Side-chain replacements in a minibinder against a SnoaL-like domain

The target is a SnoaL-like domain-containing protein from Actinomycetes.

Target sequence: MSTPEQDAAAIRAVHDGWFAANVGLDVEKMLPFFPVGDGYLQFNLNGFVYHGAADKAKLWRNLTSVGVTITRIADLTEPDIQVFGDVALLTSEGEAELVLPTATGRLESSGATRFRNTEFLRRDDGAGNADWRIWHMHISEFAPEGQLKYGTE

Starting minibinder: MRRLSQEERFEEAAREMKELTREMRRSGRPEAEVKRAAIEFIEEVKKENREVAERLVKEFFRDFFM

Structure prediction before any mutation:
């Protein structure tokens, strides 16, 4: 039986691997961090809901067909990880930079897009193996940069 | 109206791009066509104002990743 510390390290490795897979939007590199089958659920930053690894792969293939890529993605702060036996909650605040190919060259964005991220993980790869995977992801926007947090006057 | 600042130029371009993409979606155009039209719009802006074009990339595509 793994310790909570060993579990937190394994969960962090899944999160870091998932983040790294975003560079270049490689579907094959992304899939190992999610369960097989239809159980994955994503509430995406664009406001759409994606069901299962296949649906997420289709999203990425559509994005790559347009030619938009992520060139860098990183956590802004240390992710918080809470382990509860065979399930876990990871929260992070991150940022990503993107590149748009144009007819006359590559056009980088003017800066990073920041996002808030919640991951629900299970020690279950969807095929009966006790491997940590991301089963639910919820991604949301920050308030506009520089806006004072409401309720802290 | 006098010469526009870079911020005013961005706001005007962003509004125009949003109007274009909203109209395309409302008329039932596939999302792939909407994205390609946005890219073409940004390419035209880039010819005149690269700084504004770079901001438009961030604004338009920030919510379609992941």

All structures and binding effects described here are computed predictions, not measurements.

Round 1 tests I42V on the starting design, and predicted recognition of the target is poorer. In binder helix 2, I42 rests against target L100, whereas the valine variant cannot be placed reliably on the target. The shorter side chain may weaken local packing, but there is no dependable structure to confirm this. The starting design remains the parent, meaning the best design so far.

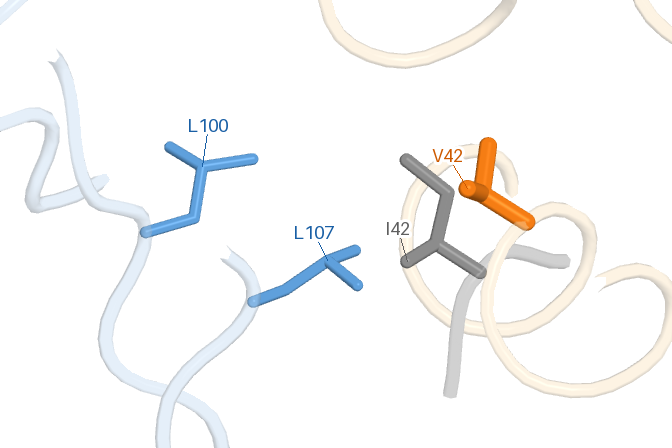
I42V beside target L100 and L107, with the old side chain in gray, the new one in orange and target residues in blue. In every panel, a dashed line is a polar contact in that particular model; the text follows the consensus of the predictions, so the two can differ.

Introduced into the parent in round 2, F65Y produces a predicted loss in binding. F65, in the binder's C-terminal loop, touches target L98, and the tyrosine variant has no trustworthy binding geometry. Its added hydroxyl may be unwelcome in these largely nonpolar surroundings.

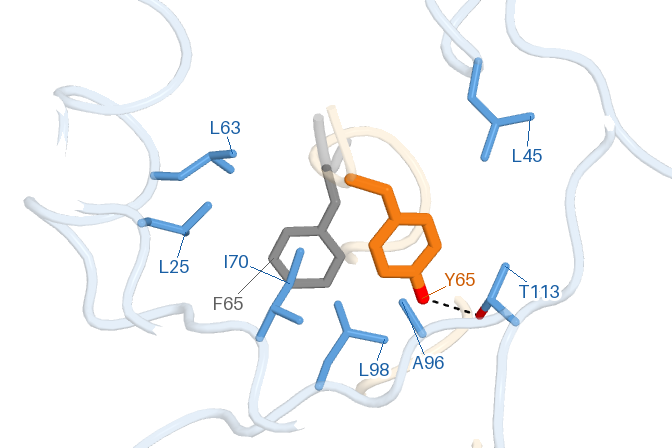
F65Y among target L45, L63, I70, A96 and L98.

Round 3 brings K35M/F64H/F65V. The combination helps predicted binding. In helix 2, K35 touches only target V66, while M35 also reaches N62 and L63, plausibly because an uncharged chain suits this face of the target helix. H64, ending binder helix 3, keeps the contact with target L63, and V65 keeps the one with L98. Binder F61 gains target L63, and binder V57 loses L98. No replacement can be credited alone, and all three enter the new parent.

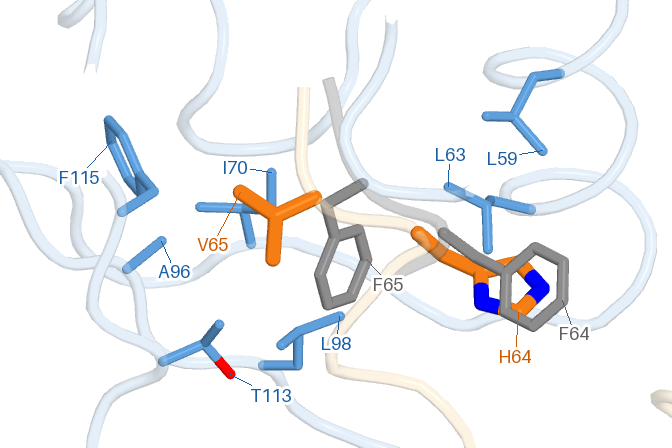
F64H and F65V near target L59, L63, I70 and L98.

The R50S variant of round 4 is expected to bind about as strongly as the parent. In helix 3, R50 hydrogen-bonds to the backbone of target R106 and leans on L107. Serine keeps neither interaction, and binder I42 leaves target L100, so these contacts appear dispensable here. The parent is unchanged.

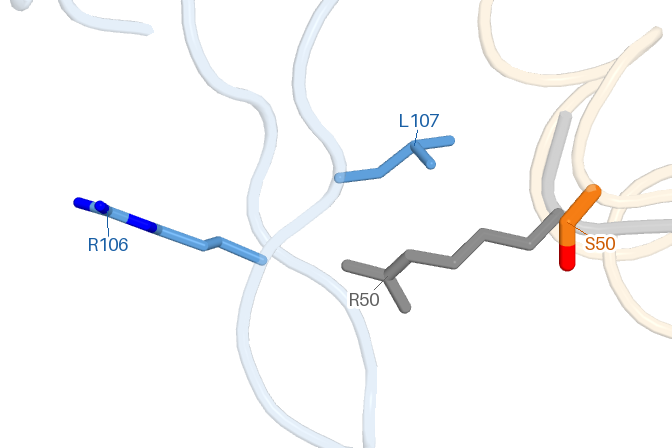
R50S near target R106 and L107.

Round 5 puts R36K on the binder: predicted binding is flat against the parent. Both side chains reach target V66 from helix 2, and lysine presumably substitutes well because it is also long, flexible and positive. R36 stays.

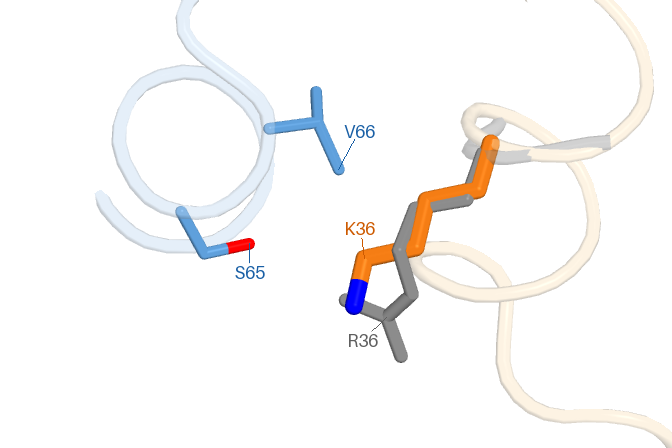
R36K beside target S65 and V66.

In the V57T variant of round 6, modelled recognition is poorer. From helix 3, V57 meets target L100, L107 and S109, whereas threonine meets L100 and S110. Binder K46 trades target T102 and L107 for a salt bridge with E108, and binder I42 loses L100. Threonine resembles valine in shape, so the likely cost is a hydroxyl placed against leucines. V57 is kept.

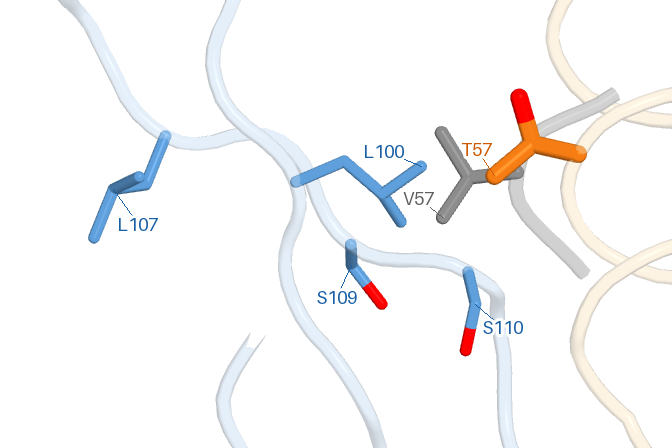
V57T with target L100, L107, S109 and S110.

Introduced in round 7, K46H produces no net change in predicted binding. Histidine at this helix 2 position retains target L107 but gives up lysine's hydrogen bond and packing with T102, suggesting that they contribute little. It is not adopted.

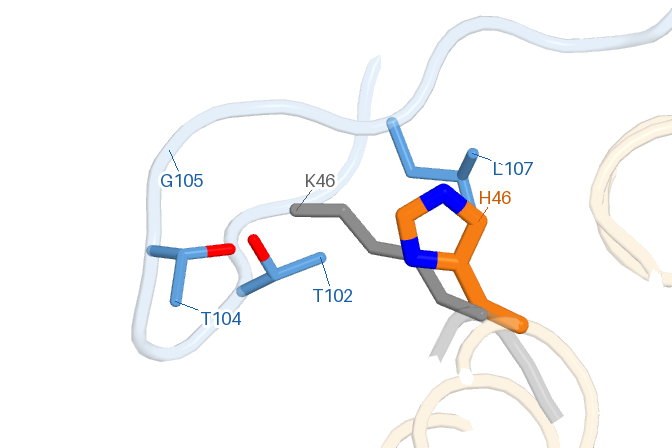
K46H near target T102, T104, G105 and L107.

Round 8 turns to R36H. It hurts predicted binding and is dropped. Histidine still touches target V66, but binder D63 loses target L45 and sits near the similarly negative E141. The local contact does not explain why histidine fares worse than lysine, and its link to those distant changes is uncertain.

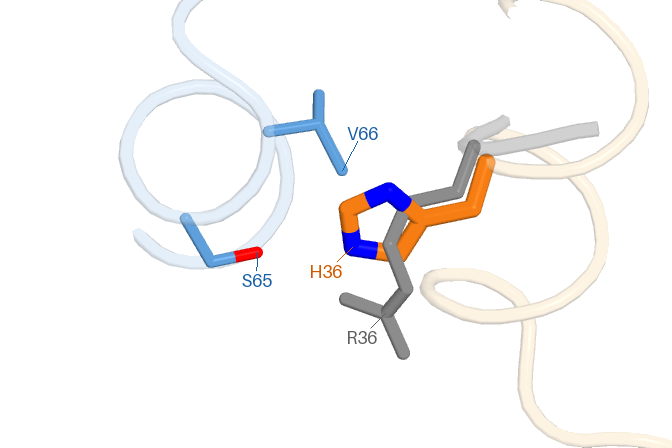
R36H beside target S65 and V66.

The E43A/R55N/M66Y variant of round 9 is expected to bind far less strongly. In the parent, E43 in helix 2 touches target T102, and R55 in helix 3 touches S110. The terminal M66 occupies a pocket of target W18, I73, F115 and I139, with its backbone hydrogen-bonded to Q42, K56 and W60. The variant yields no reliable complex, so the damage cannot be apportioned, and the set is discarded.

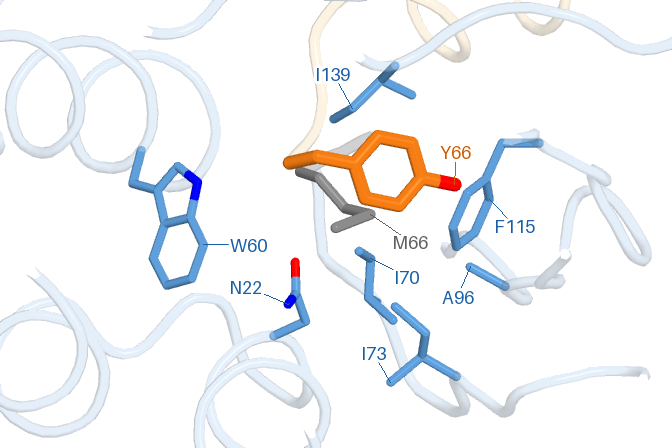
M66Y with target N22, W60, I73, F115 and I139.

Round 10 puts M66Y alone on the binder: predicted binding is down against the parent. Tyrosine keeps target I73, F115 and I139 and exchanges W18 for A96, but its backbone loses the hydrogen bond to W60. Binder V65 gains target I70, while binder R55 loses S110. The pocket may accommodate tyrosine only by disturbing the terminus. The loss is smaller than in round 9, implying that E43A, R55N or both add to the harm there.

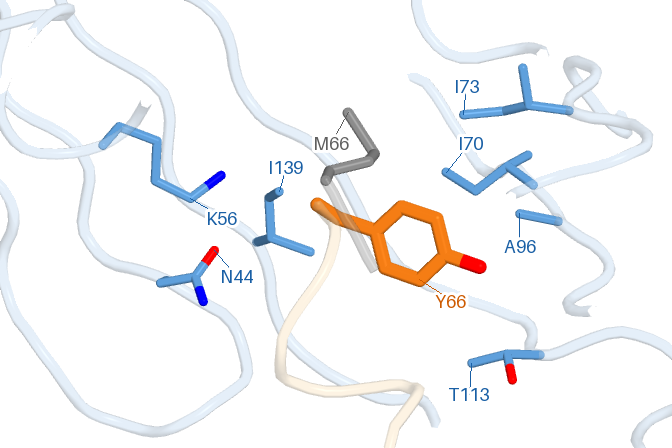
M66Y with target K56, I73, A96 and I139.

In the M66I variant of round 11, computed recognition is poorer. Isoleucine retains target W18, F115 and I139 but loses I73 and the backbone hydrogen bond to Q42. A shorter chain that branches near the backbone probably fits the pocket less well. The parent keeps M66.

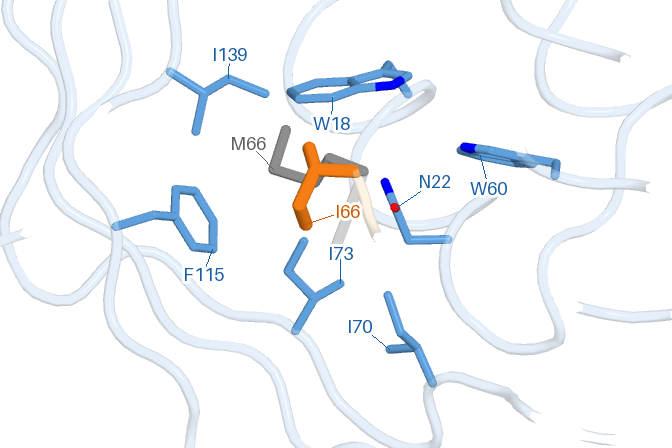
M66I among target W18, W60, I73, F115 and I139.

Introduced together in round 12, E31S/E43R/R50Q produce a predicted loss in binding and are not kept. Position 31 in helix 2 only grazes target N62 either way. R43 loses target T102, and Q50 loses R106 and L107. Binder K46 and V57 turn to target E108, which also lies close to the negative binder E54. Since R50S is tolerated, E43R or this charge repulsion is a likelier cause than the lost R50 contacts, though neither is isolated.

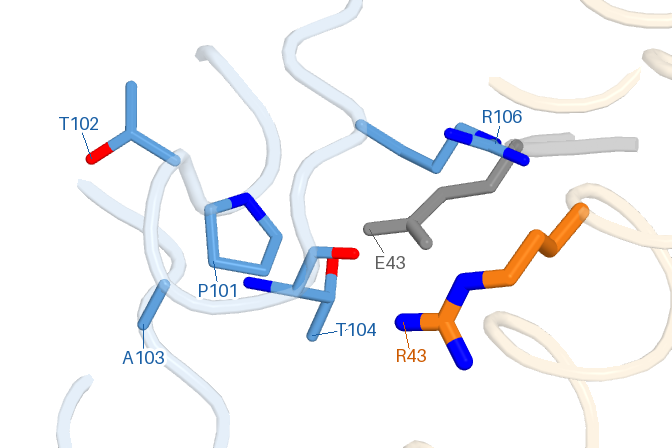
E43R near target P101, T102, A103, T104 and R106.

Round 13 concerns E54K. It helps predicted binding and joins the parent. In helix 3, lysine preserves glutamate's contacts with target L107 and S110, including the backbone hydrogen bond to S110, and adds S109. Binder R25 gains target F48 and binder E31 hydrogen-bonds to N62, while binder I42, R55 and F61 lose contacts. A positive charge may better suit the loop bearing target E108, although K54 forms no salt bridge with it.

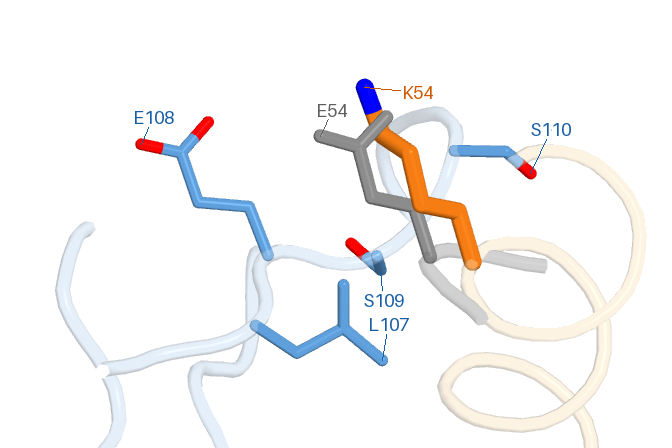
E54K along target L107, E108, S109 and S110.

The A38S variant of round 14 is expected to bind about as strongly as the parent. Neither residue makes lasting contact with the target from this helix 2 position. Some contacts shift elsewhere, including loss of the hydrogen bond from binder E31 to target N62, without net effect. A38 stays.

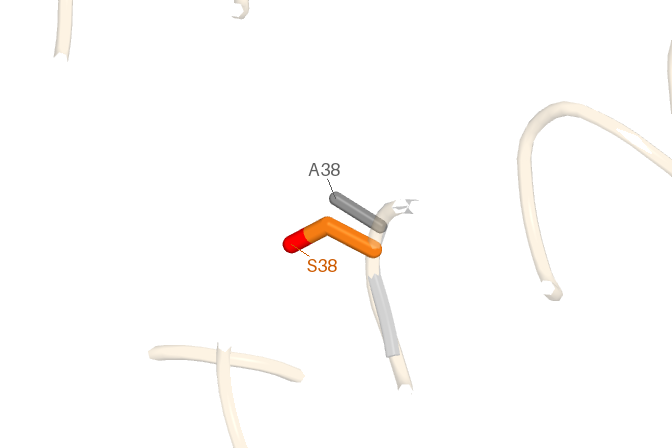
A38S, with no target residue close enough to be drawn.

Round 15 puts M66F on the binder: predicted binding is up, and the replacement is carried forward. In this parent, M66 touches target L45, F115 and I139, and its backbone pairs with L45 and N46. F66 contacts N22, I73, F115 and I139 and recovers the backbone hydrogen bonds to Q42, K56 and W60. Binder K46 also gains a salt bridge with target E108. Phenylalanine seems to fill the pocket while leaving the terminus fully anchored, which neither tyrosine nor isoleucine manages, although those were tested on an earlier parent.

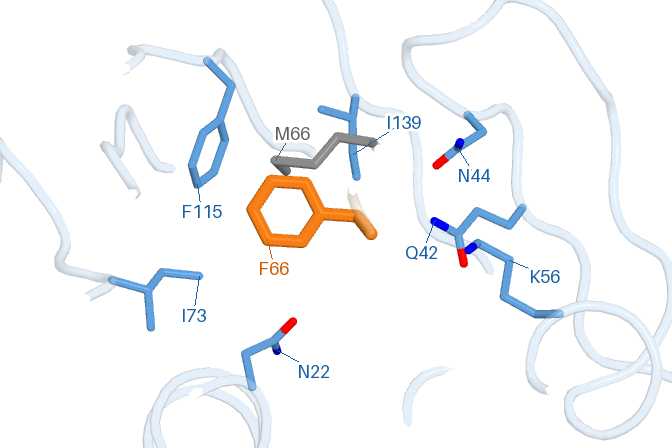
M66F among target N22, Q42, K56, I73, F115 and I139.

In the M35R/K46L/H64E variant of round 16, predicted recognition is far poorer. The binder shifts on the target. R35 keeps target N62 and V66 but loses L63, L46 trades the E108 salt bridge for packing against T102 and L107, and E64 lies against L59 and L63 as histidine does. New charges beside these leucines and the lost salt bridge are plausible costs, but their effects cannot be separated. The parent stands.

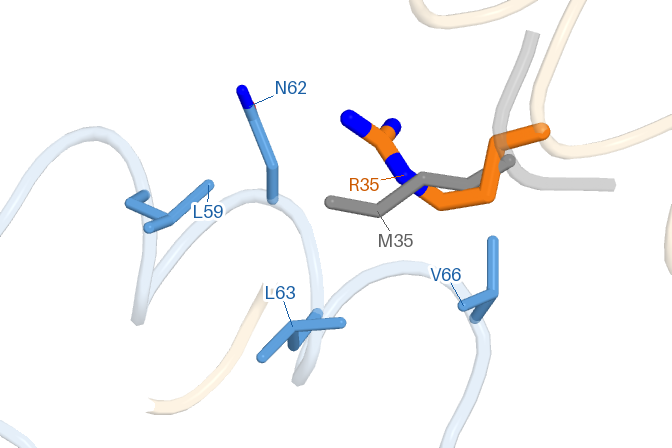
M35R near target L59, N62, L63 and V66.

The best design is that of round 15, which carries K35M/E54K/F64H/F65V/M66F. It is predicted to bind far better than the starting design, and its interface is modelled with confidence.

Final minibinder: MRRLSQEERFEEAAREMKELTREMRRSGRPEAEVMRAAIEFIEEVKKENREVAKRLVKEFFRDHVF

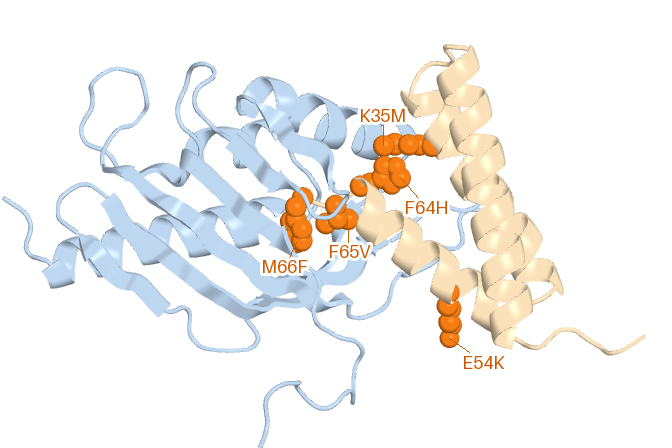
The final complex, with the target in pale blue, the binder in pale orange and side chains that differ from the start as orange spheres.

The predictions favor a binder whose C-terminal residue fills the pocket at target I73, F115 and I139 while its backbone hydrogen-bonds to Q42, K56 and W60. Phenylalanine does best of the residues tried there. They also favor nonpolar cover of the surrounding surface, with binder M35 and I39 against target V66, binder V57 against L100, and binder V65 against L98. Binder F60 and F61 extend this cover but, like I39, are untested, and M35, H64 and V65 are supported only as a group. On the binder, lysine is preferred to glutamate at 54, arginine or lysine to histidine at 36, and isoleucine to valine at 42, while serine at 38 or 50 and histidine at 46 make little difference.

The predictions disfavor added hydroxyls at the nonpolar binder positions 57, 65 and 66, and isoleucine at 66. With less certainty, because the evidence comes from combined replacements, they also argue against replacing binder E43 or placing charges against target L59 and L63.